The target was a helix-turn-helix transcriptional regulator from Neisseriaceae, possibly a single domain of it, and the binder was a 116-residue nanobody; residues are numbered sequentially along each chain as shown.

Target sequence: MKINEKIKWIRERSGLSQEGMAEKLGLATSTYSKMEQGRINISLQRLEKIASILGMNTVDLLENGGHLVCLVSENNSSNYYGVSAELSAELERYKLMLQHKDELIEKQRELLEQQKRELAALNEIIALMKGRSS

Starting nanobody sequence: EVQLQASGGGLVQAGGSLRLSCAASRSIFGIIGRGWYRQAPGKQRELVASISNNGDTNYPDSVKGRFAISRDNAENTVYLQMNSLKPEDTAVYYCNTFTVRPREFWGQGTQVTVSS

Structure prediction before any mutation:
Amino acid sequence: MKINEKIKWIRERSGLSQEGMAEKLGLATSTYSKMEQGRINISLQRLEKIASILGMNTVDLLENGGHLVCLVSENNSSNYYGVSAELSAELERYKLMLQHKDELIEKQRELLEQQKRELAALNEIIALMKGRSS
Amino acid sequence: EVQLQASGGGLVQAGGSLRLSCAASRSIFGIIGRGWYRQAPGKQRELVASISNNGDTNYPDSVKGRFAISRDNAENTVYLQMNSLKPEDTAVYYCNTFTVRPREFWGQGTQVTVSS
């Protein structure tokens, strides 16, 4: 998913209008709308502010499956052009590792829940045995 | 697989209150925010409350001041307090969680009926 599409997807689910985003960024609504459409590039400075408004890390917005975020340099704007193919590949590897660890955690949770049910059943049997032998 | 279970719906008189809850079956990684939506018969599903990971909330004008979203991250639960209910609030209410991947998880829904 491209970064502009990701921003739109998150904004919509956060209940924020394009007008509201533009106001918080100090931009015209049309300028912000063009950013979401991918018609103008988003500077790193603006991307950091967008992430803050959306309540997330800038790095989470930059995770594009190995794609570089290319921002056209403007007068005082900064570019996030420096993300190399090597850095992008490393970020993708970390994403896959996190996915694997999440899957492992879920498996361990399921086993723990199974063990809890087994313990509850054994405790119930022990309680029945105590009631009969006393 | 993550399941969201919404509860707390029911029949209530106009002007009354309900509190909906939505519990996740397990922790979800990468949460950006959570929300409540509603859908009346023949209408499109609409957002009625959102809460971001940093605690910021958003509401449409139709429910602002009457509805309040909150969360309990330790219990993987999000709540919707609905006050001053109107017959127009009658709908099936759905909870939602959305993540950085991006991915969305939805609850099954709970019916809220507000009688006049």

Both the structures and the effects on binding described here were computed from models, and none has been tested by experiment.

The first round made the change Arg26Asp in CDR1 of the starting nanobody. It was predicted to be tolerated, ranking about level with the working design, which was kept. Arg26 had formed a salt bridge with the target's Glu106 and also touched Arg109, both on a helix. Asp26 made no lasting contact with the target. Reversing the charge therefore removed a salt bridge at little predicted cost. One possible reason is that Arg26 also sat near a target residue of its own charge, Arg109, which could have offset part of the benefit.

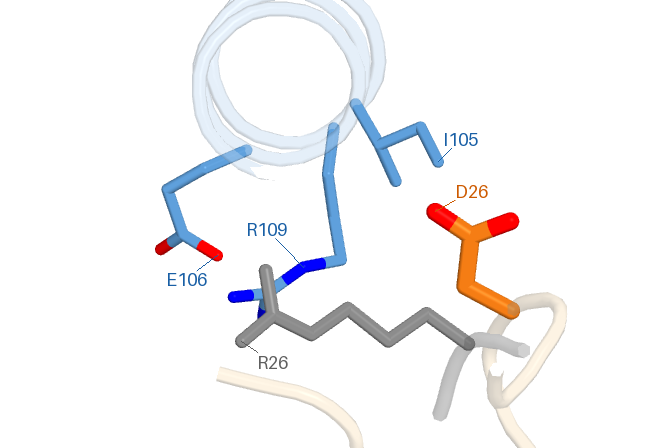
Close-up of Arg26Asp, with the old side chain in gray, the new one in orange and target residues Ile105, Glu106 and Arg109 in blue. These views use one predicted model apiece and draw its polar contacts as dashes; the text follows the consensus of the predictions, so the two can differ.

The next round tested Glu104Asn in CDR3. This change was predicted to be highly damaging, and the working design stayed as it was. Glu104 had lain against the target's Trp9 and Arg13, two helix residues, and formed a salt bridge with Arg13. The model could not place the Asn104 variant reliably, so no replacement contacts can be read. Asparagine is close to glutamate in size and is polar, but it carries no charge, so the likeliest loss was the ionic partner for Arg13.

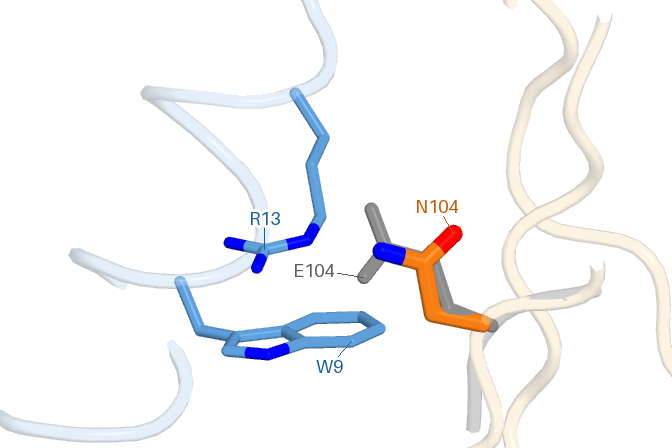
Close-up of Glu104Asn, with the variant laid onto the earlier design's pose and target residues Trp9 and Arg13 shown.

Two changes were then made together: Asn54Ser in CDR2 and Glu104Asp in CDR3. The pair ranked far worse than the working design and was not carried forward. Asn54 had rested against the target's loop residue Gly55, while Glu104 had held its salt bridge with Arg13 and its contact with Trp9. Neither new side chain could be positioned with confidence. Aspartate keeps the negative charge but is shorter than glutamate, so a weaker reach toward Arg13 may have contributed. Because the changes were made together, the damage cannot be assigned to either one.

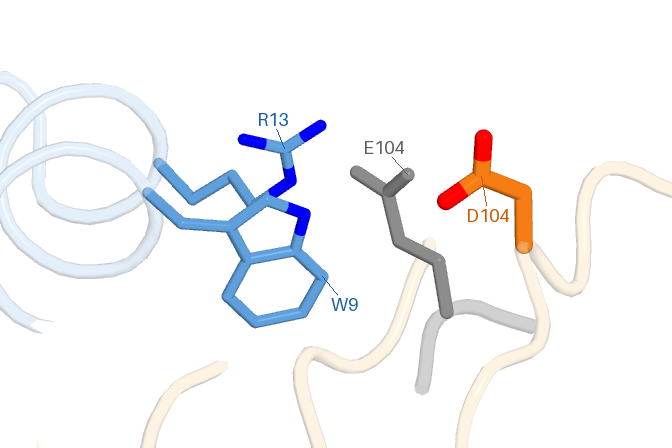
Close-up of Glu104Asp, with the variant laid onto the earlier design's pose and target residues Trp9 and Arg13 shown.

Ser50Gln, in CDR2, followed. It was predicted to destabilize the complex severely, and Ser50 was retained. The side chain of Ser50 had hydrogen-bonded to the backbone of the target's Ser14, at a helix residue next to the loop residue Gly15, and had also lain against Ser14. With Gln50 the modeled binding arrangement was no longer dependable. Glutamine can also form hydrogen bonds, so polarity alone does not account for the result; its greater size may have been the problem at a position where serine sat close to the target.

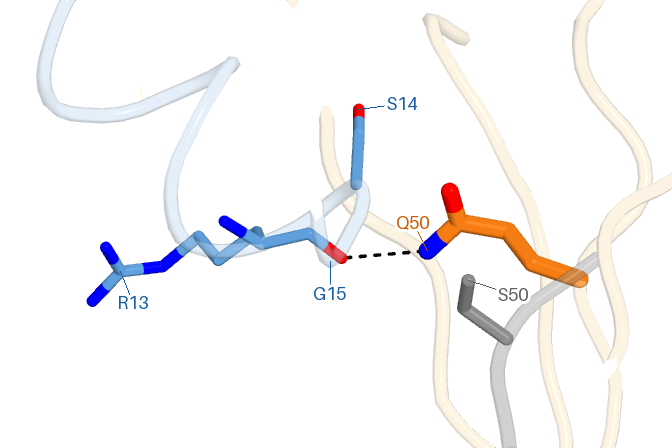
Close-up of Ser50Gln, with target residues Arg13, Ser14 and Gly15 shown.

Ser27Ala, in CDR1, was the next change. It was predicted to be harmless, with no clear gain or loss, and the working design was unchanged. Ser27 had come only marginally close to the target's Arg109, and Ala27 had no consistent contact at all. The change removed a small polar group that was doing little at the modeled interface, which is consistent with the flat result.

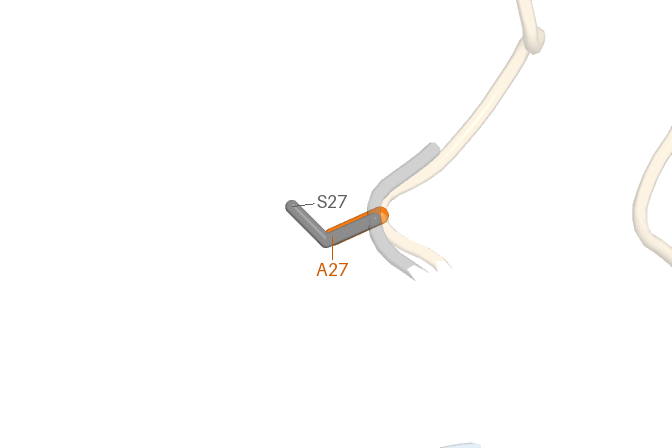
Close-up of Ser27Ala, with the old binder laid onto the new pose and no target residue close enough to be drawn.

The following round made Pro102Val in CDR3. The variant was a better predicted binder and became the working design. Pro102 had touched the target's Met1 and Trp9. Val102 kept both of these and added contact with Lys6, which lies on the same helix as Trp9. Valine is nonpolar, like proline, so the contact with Met1 and Trp9 kept its hydrophobic character, and the added contact may account for some of the improvement.

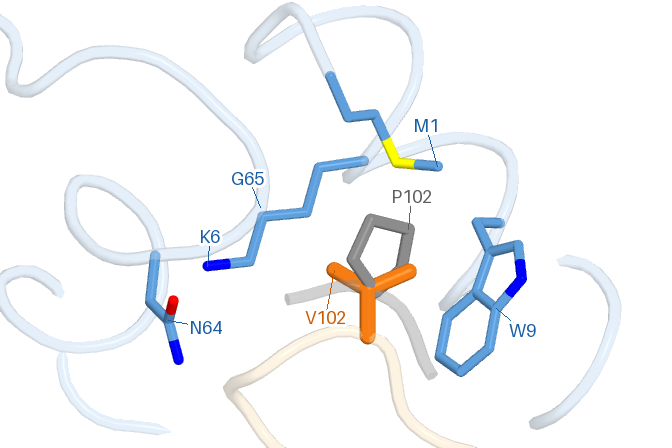
Close-up of Pro102Val, with target residues Met1, Lys6, Trp9, Asn64 and Gly65 shown.

With Val102 in place, Val100Tyr was made two residues earlier in CDR3. It was predicted to stabilize the complex relative to the working design, and Tyr100 was carried forward. Val100 had made a backbone hydrogen bond to the target's Lys6 and had touched Asp60, and Tyr100 was listed with exactly the same contacts. The contact list therefore does not explain the gain. Tyrosine is larger and aromatic, and it may simply have covered more of the surface around Asp60, but that is an inference.

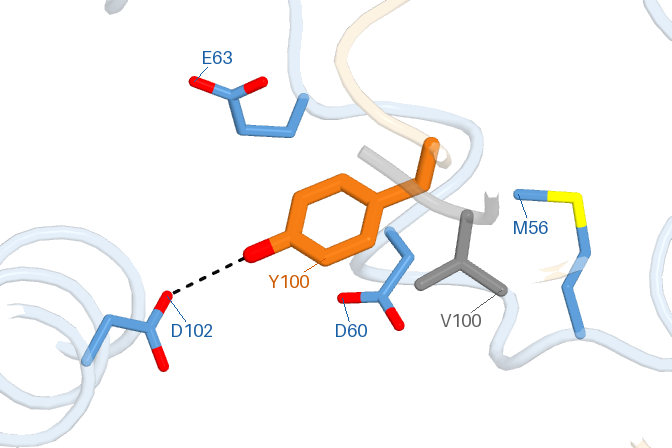
Close-up of Val100Tyr, with target residues Met56, Asp60, Glu63 and Asp102 shown.

Position 104 was then changed again, this time by Glu104Phe. The variant ranked far worse, and Glu104 stayed. As before, Glu104 had contacted the target's Trp9 and Arg13 and paired ionically with Arg13. No trustworthy placement emerged for Phe104. An aromatic side chain might have been expected to suit Trp9, but phenylalanine offers no negative charge to Arg13, and the loss of that charge fits the large predicted penalty.

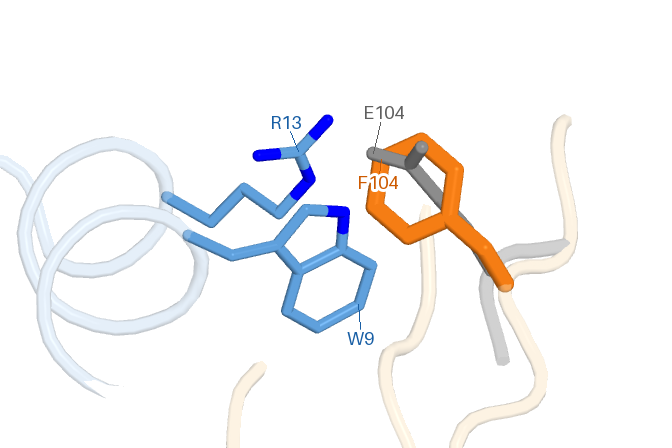
Close-up of Glu104Phe, with the variant laid onto the earlier design's pose and target residues Trp9 and Arg13 shown.

In CDR2, Ser52Leu was tested next. This change was predicted to be advantageous, and Leu52 entered the working design. Ser52 had been only at the edge of contact with the target's Leu54. Leu52 lay firmly against Leu54 and also reached Ser14, both helix residues. Replacing a small polar side chain with a larger hydrophobic one probably suited this spot because it gave the target's exposed leucine a nonpolar partner.

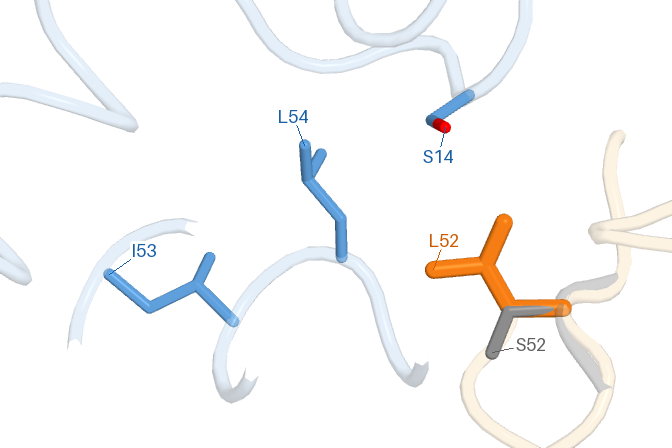
Close-up of Ser52Leu, with target residues Ser14, Ile53 and Leu54 shown.

Two positions further along CDR2, the change was Asn54Leu. It was predicted to be strongly harmful, and Asn54 was kept. Both Asn54 and Leu54 of the binder contacted the target's Gly55, so the listed contacts do not show why the variant fared so badly. Leucine is hydrophobic where asparagine is polar, and that difference may have mattered, but the model gives no direct evidence for it.

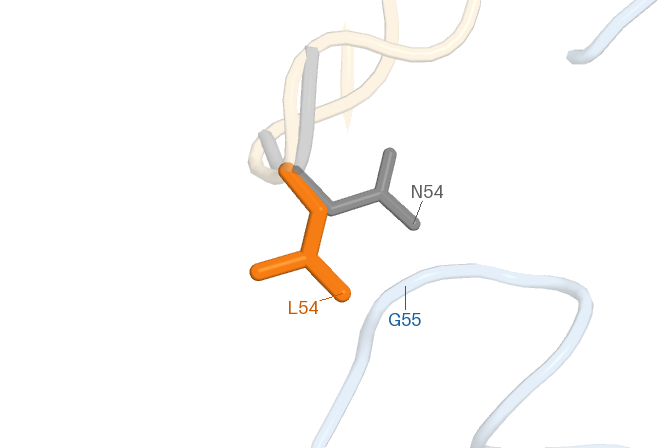
Close-up of Asn54Leu, with the old binder laid onto the new pose and target residue Gly55 shown.

The next round returned to position 100 with Tyr100His. The result was neutral: the variant ranked about the same, and Tyr100 remained. By this stage Tyr100 touched both Asp60 and Glu63 of the target while its backbone hydrogen-bonded to Lys6. His100 kept the backbone hydrogen bond and the contact with Asp60, and it hydrogen-bonded to Glu63. Histidine is also aromatic and can interact with acidic residues, so one kind of contact with Glu63 seems to have stood in for another.

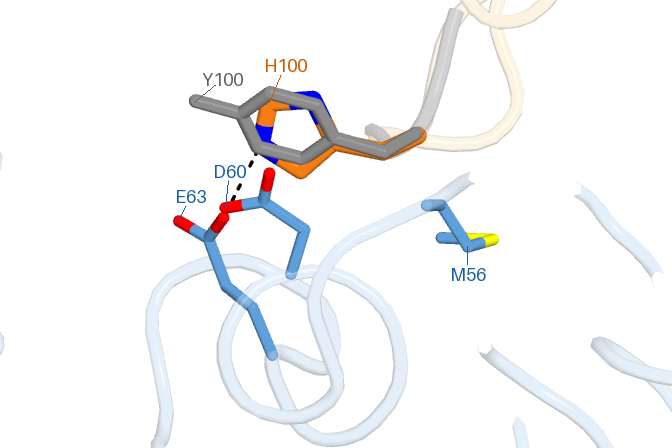
Close-up of Tyr100His, with the old binder laid onto the new pose and target residues Met56, Asp60 and Glu63 shown.

Ile28Val and Ile32Val were then made together in CDR1. The double variant ranked better and became the working design. Residue 28 had no consistent contact with the target before or after the change. Ile32 had touched the target's Ile10 and Met56, whereas the slightly smaller Val32 touched only Met56. The listed contacts thus shrank while the predicted ranking improved, and they offer no explanation. Since the changes were not separated, neither can be credited with the gain.

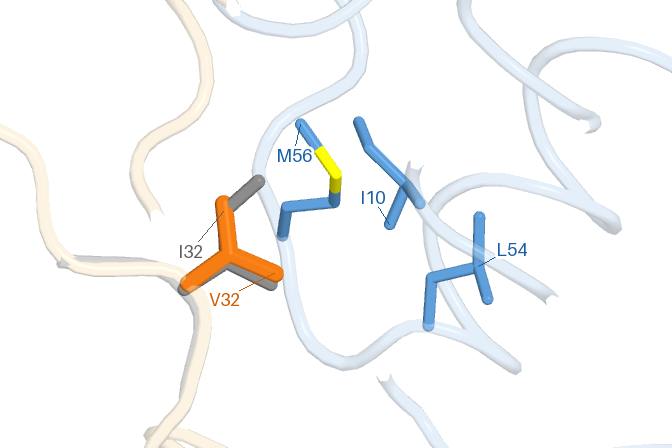
Close-up of Ile32Val, with the old binder laid onto the new pose and target residues Ile10, Leu54 and Met56 shown.

Position 27 was revisited with Ser27Glu. The change was predicted to be tolerated, neither improving nor weakening the design noticeably, so Ser27 stayed. In the working design Ser27 now hydrogen-bonded to the target's Arg109. Glu27 lost that bond and settled into no stable contact, even though its negative charge could in principle have paired with arginine. The hydrogen bond therefore appears to have contributed little to the prediction.

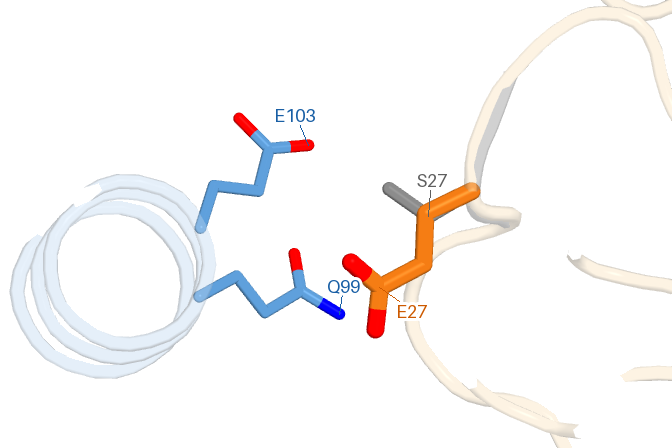
Close-up of Ser27Glu, with the old binder laid onto the new pose and target residues Gln99 and Glu103 shown.

Leu52Ile came next, in CDR2. The two versions were nearly indistinguishable as predicted binders, and Leu52 was retained. Both side chains contacted the target's Ser14 and Leu54. Leucine and isoleucine are alike in size and hydrophobicity and differ mainly in where they branch, which fits the lack of a clear difference.

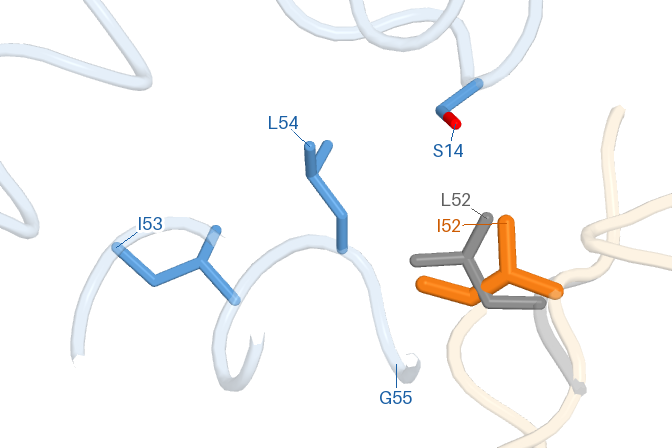
Close-up of Leu52Ile, with target residues Ser14, Ile53, Leu54 and Gly55 shown.

Val102Pro then restored the original CDR3 residue within the improved design. It was predicted to be harmless, and Val102 was kept. Val102 had contacted the target's Met1, Lys6 and Trp9; Pro102 kept Met1 and Trp9 but lost Lys6. The Lys6 contact therefore made no clear difference here, although the opposite change had ranked better in the starting design. The value of valine may depend on the surrounding sequence.

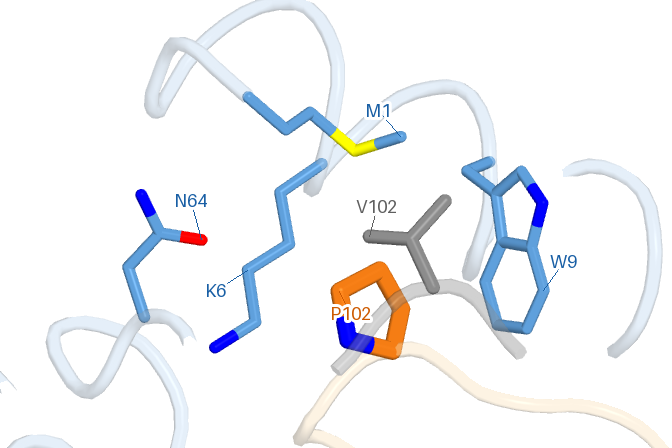
Close-up of Val102Pro, with target residues Met1, Lys6, Trp9 and Asn64 shown.

The same Val102Pro change was next combined with Phe29Ser in CDR1. The pair ranked about the same as the working design and was not adopted. Phe29 had rested against the target's helix residue Asp102, and Ser29 made no lasting contact. Pro102 again touched Met1 and Trp9 without Lys6. An aromatic ring gains little obvious benefit from a charged aspartate, which may be why its loss went largely unnoticed, though the pairing leaves the separate effect of Phe29Ser unproven.

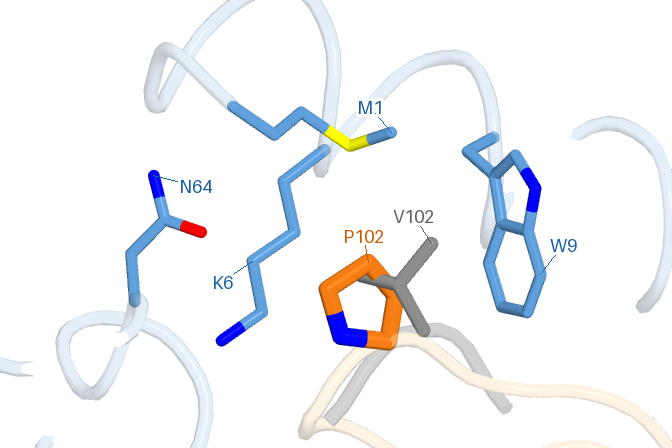
Close-up of Val102Pro from the round that also carried Phe29Ser, with target residues Met1, Lys6, Trp9 and Asn64 shown.

The best design overall was the one carrying Ile28Val, Ile32Val, Ser52Leu, Val100Tyr and Pro102Val. It ranked far better than the starting nanobody, and its modeled interface was confident.

Final nanobody sequence: EVQLQASGGGLVQAGGSLRLSCAASRSVFGIVGRGWYRQAPGKQRELVASILNNGDTNYPDSVKGRFAISRDNAENTVYLQMNSLKPEDTAVYYCNTFTYRVREFWGQGTQVTVSS

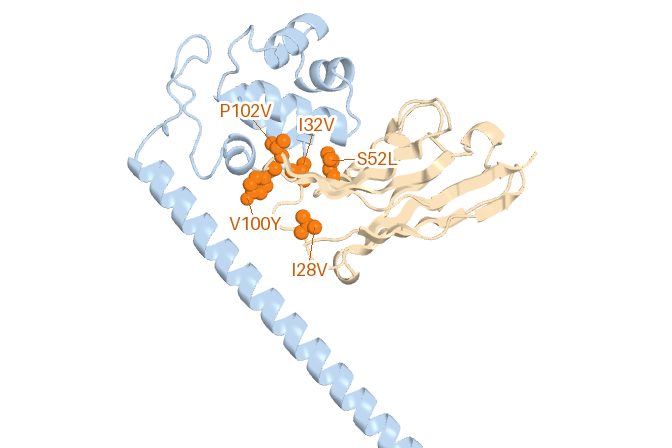
The whole final complex, with the target in pale blue, the binder in pale orange and the side chains that differ from the start as orange spheres.

Taken together, the predictions favor a binder that meets this target mainly through CDR2 and CDR3. At position 104 they favor glutamate, which contacts Trp9 and pairs with Arg13. Neutral asparagine and phenylalanine both fared very badly, and shorter aspartate did so only alongside Asn54Ser, so its own effect remains open. At position 50 they favor small, polar serine, which hydrogen-bonds to the backbone of Ser14; the larger glutamine is best avoided. Position 54 favors asparagine over leucine beside Gly55, for reasons the contacts do not reveal, while serine there was never tested alone.

Position 52 favors a medium-sized hydrophobic side chain against Leu54, and leucine and isoleucine served about equally well. Position 100 favors an aromatic residue near Asp60 and Glu63: tyrosine improved on valine, and histidine matched tyrosine. At position 102 a compact nonpolar residue suits Met1 and Trp9, but the preference for valine over proline was clear only in the starting design.

CDR1 appears more forgiving. Changes at positions 26 and 27 made little difference despite lost polar contacts, and Phe29 may be similarly dispensable. Valines at positions 28 and 32 are favored as a pair, with their individual roles unresolved. Asn58, Phe98 and Arg101 also contact the target in the final model, through the Ser14 backbone, through Trp9 and Arg13, and through Glu63 respectively, but they were never varied, so keeping them is a cautious choice and not a tested lesson.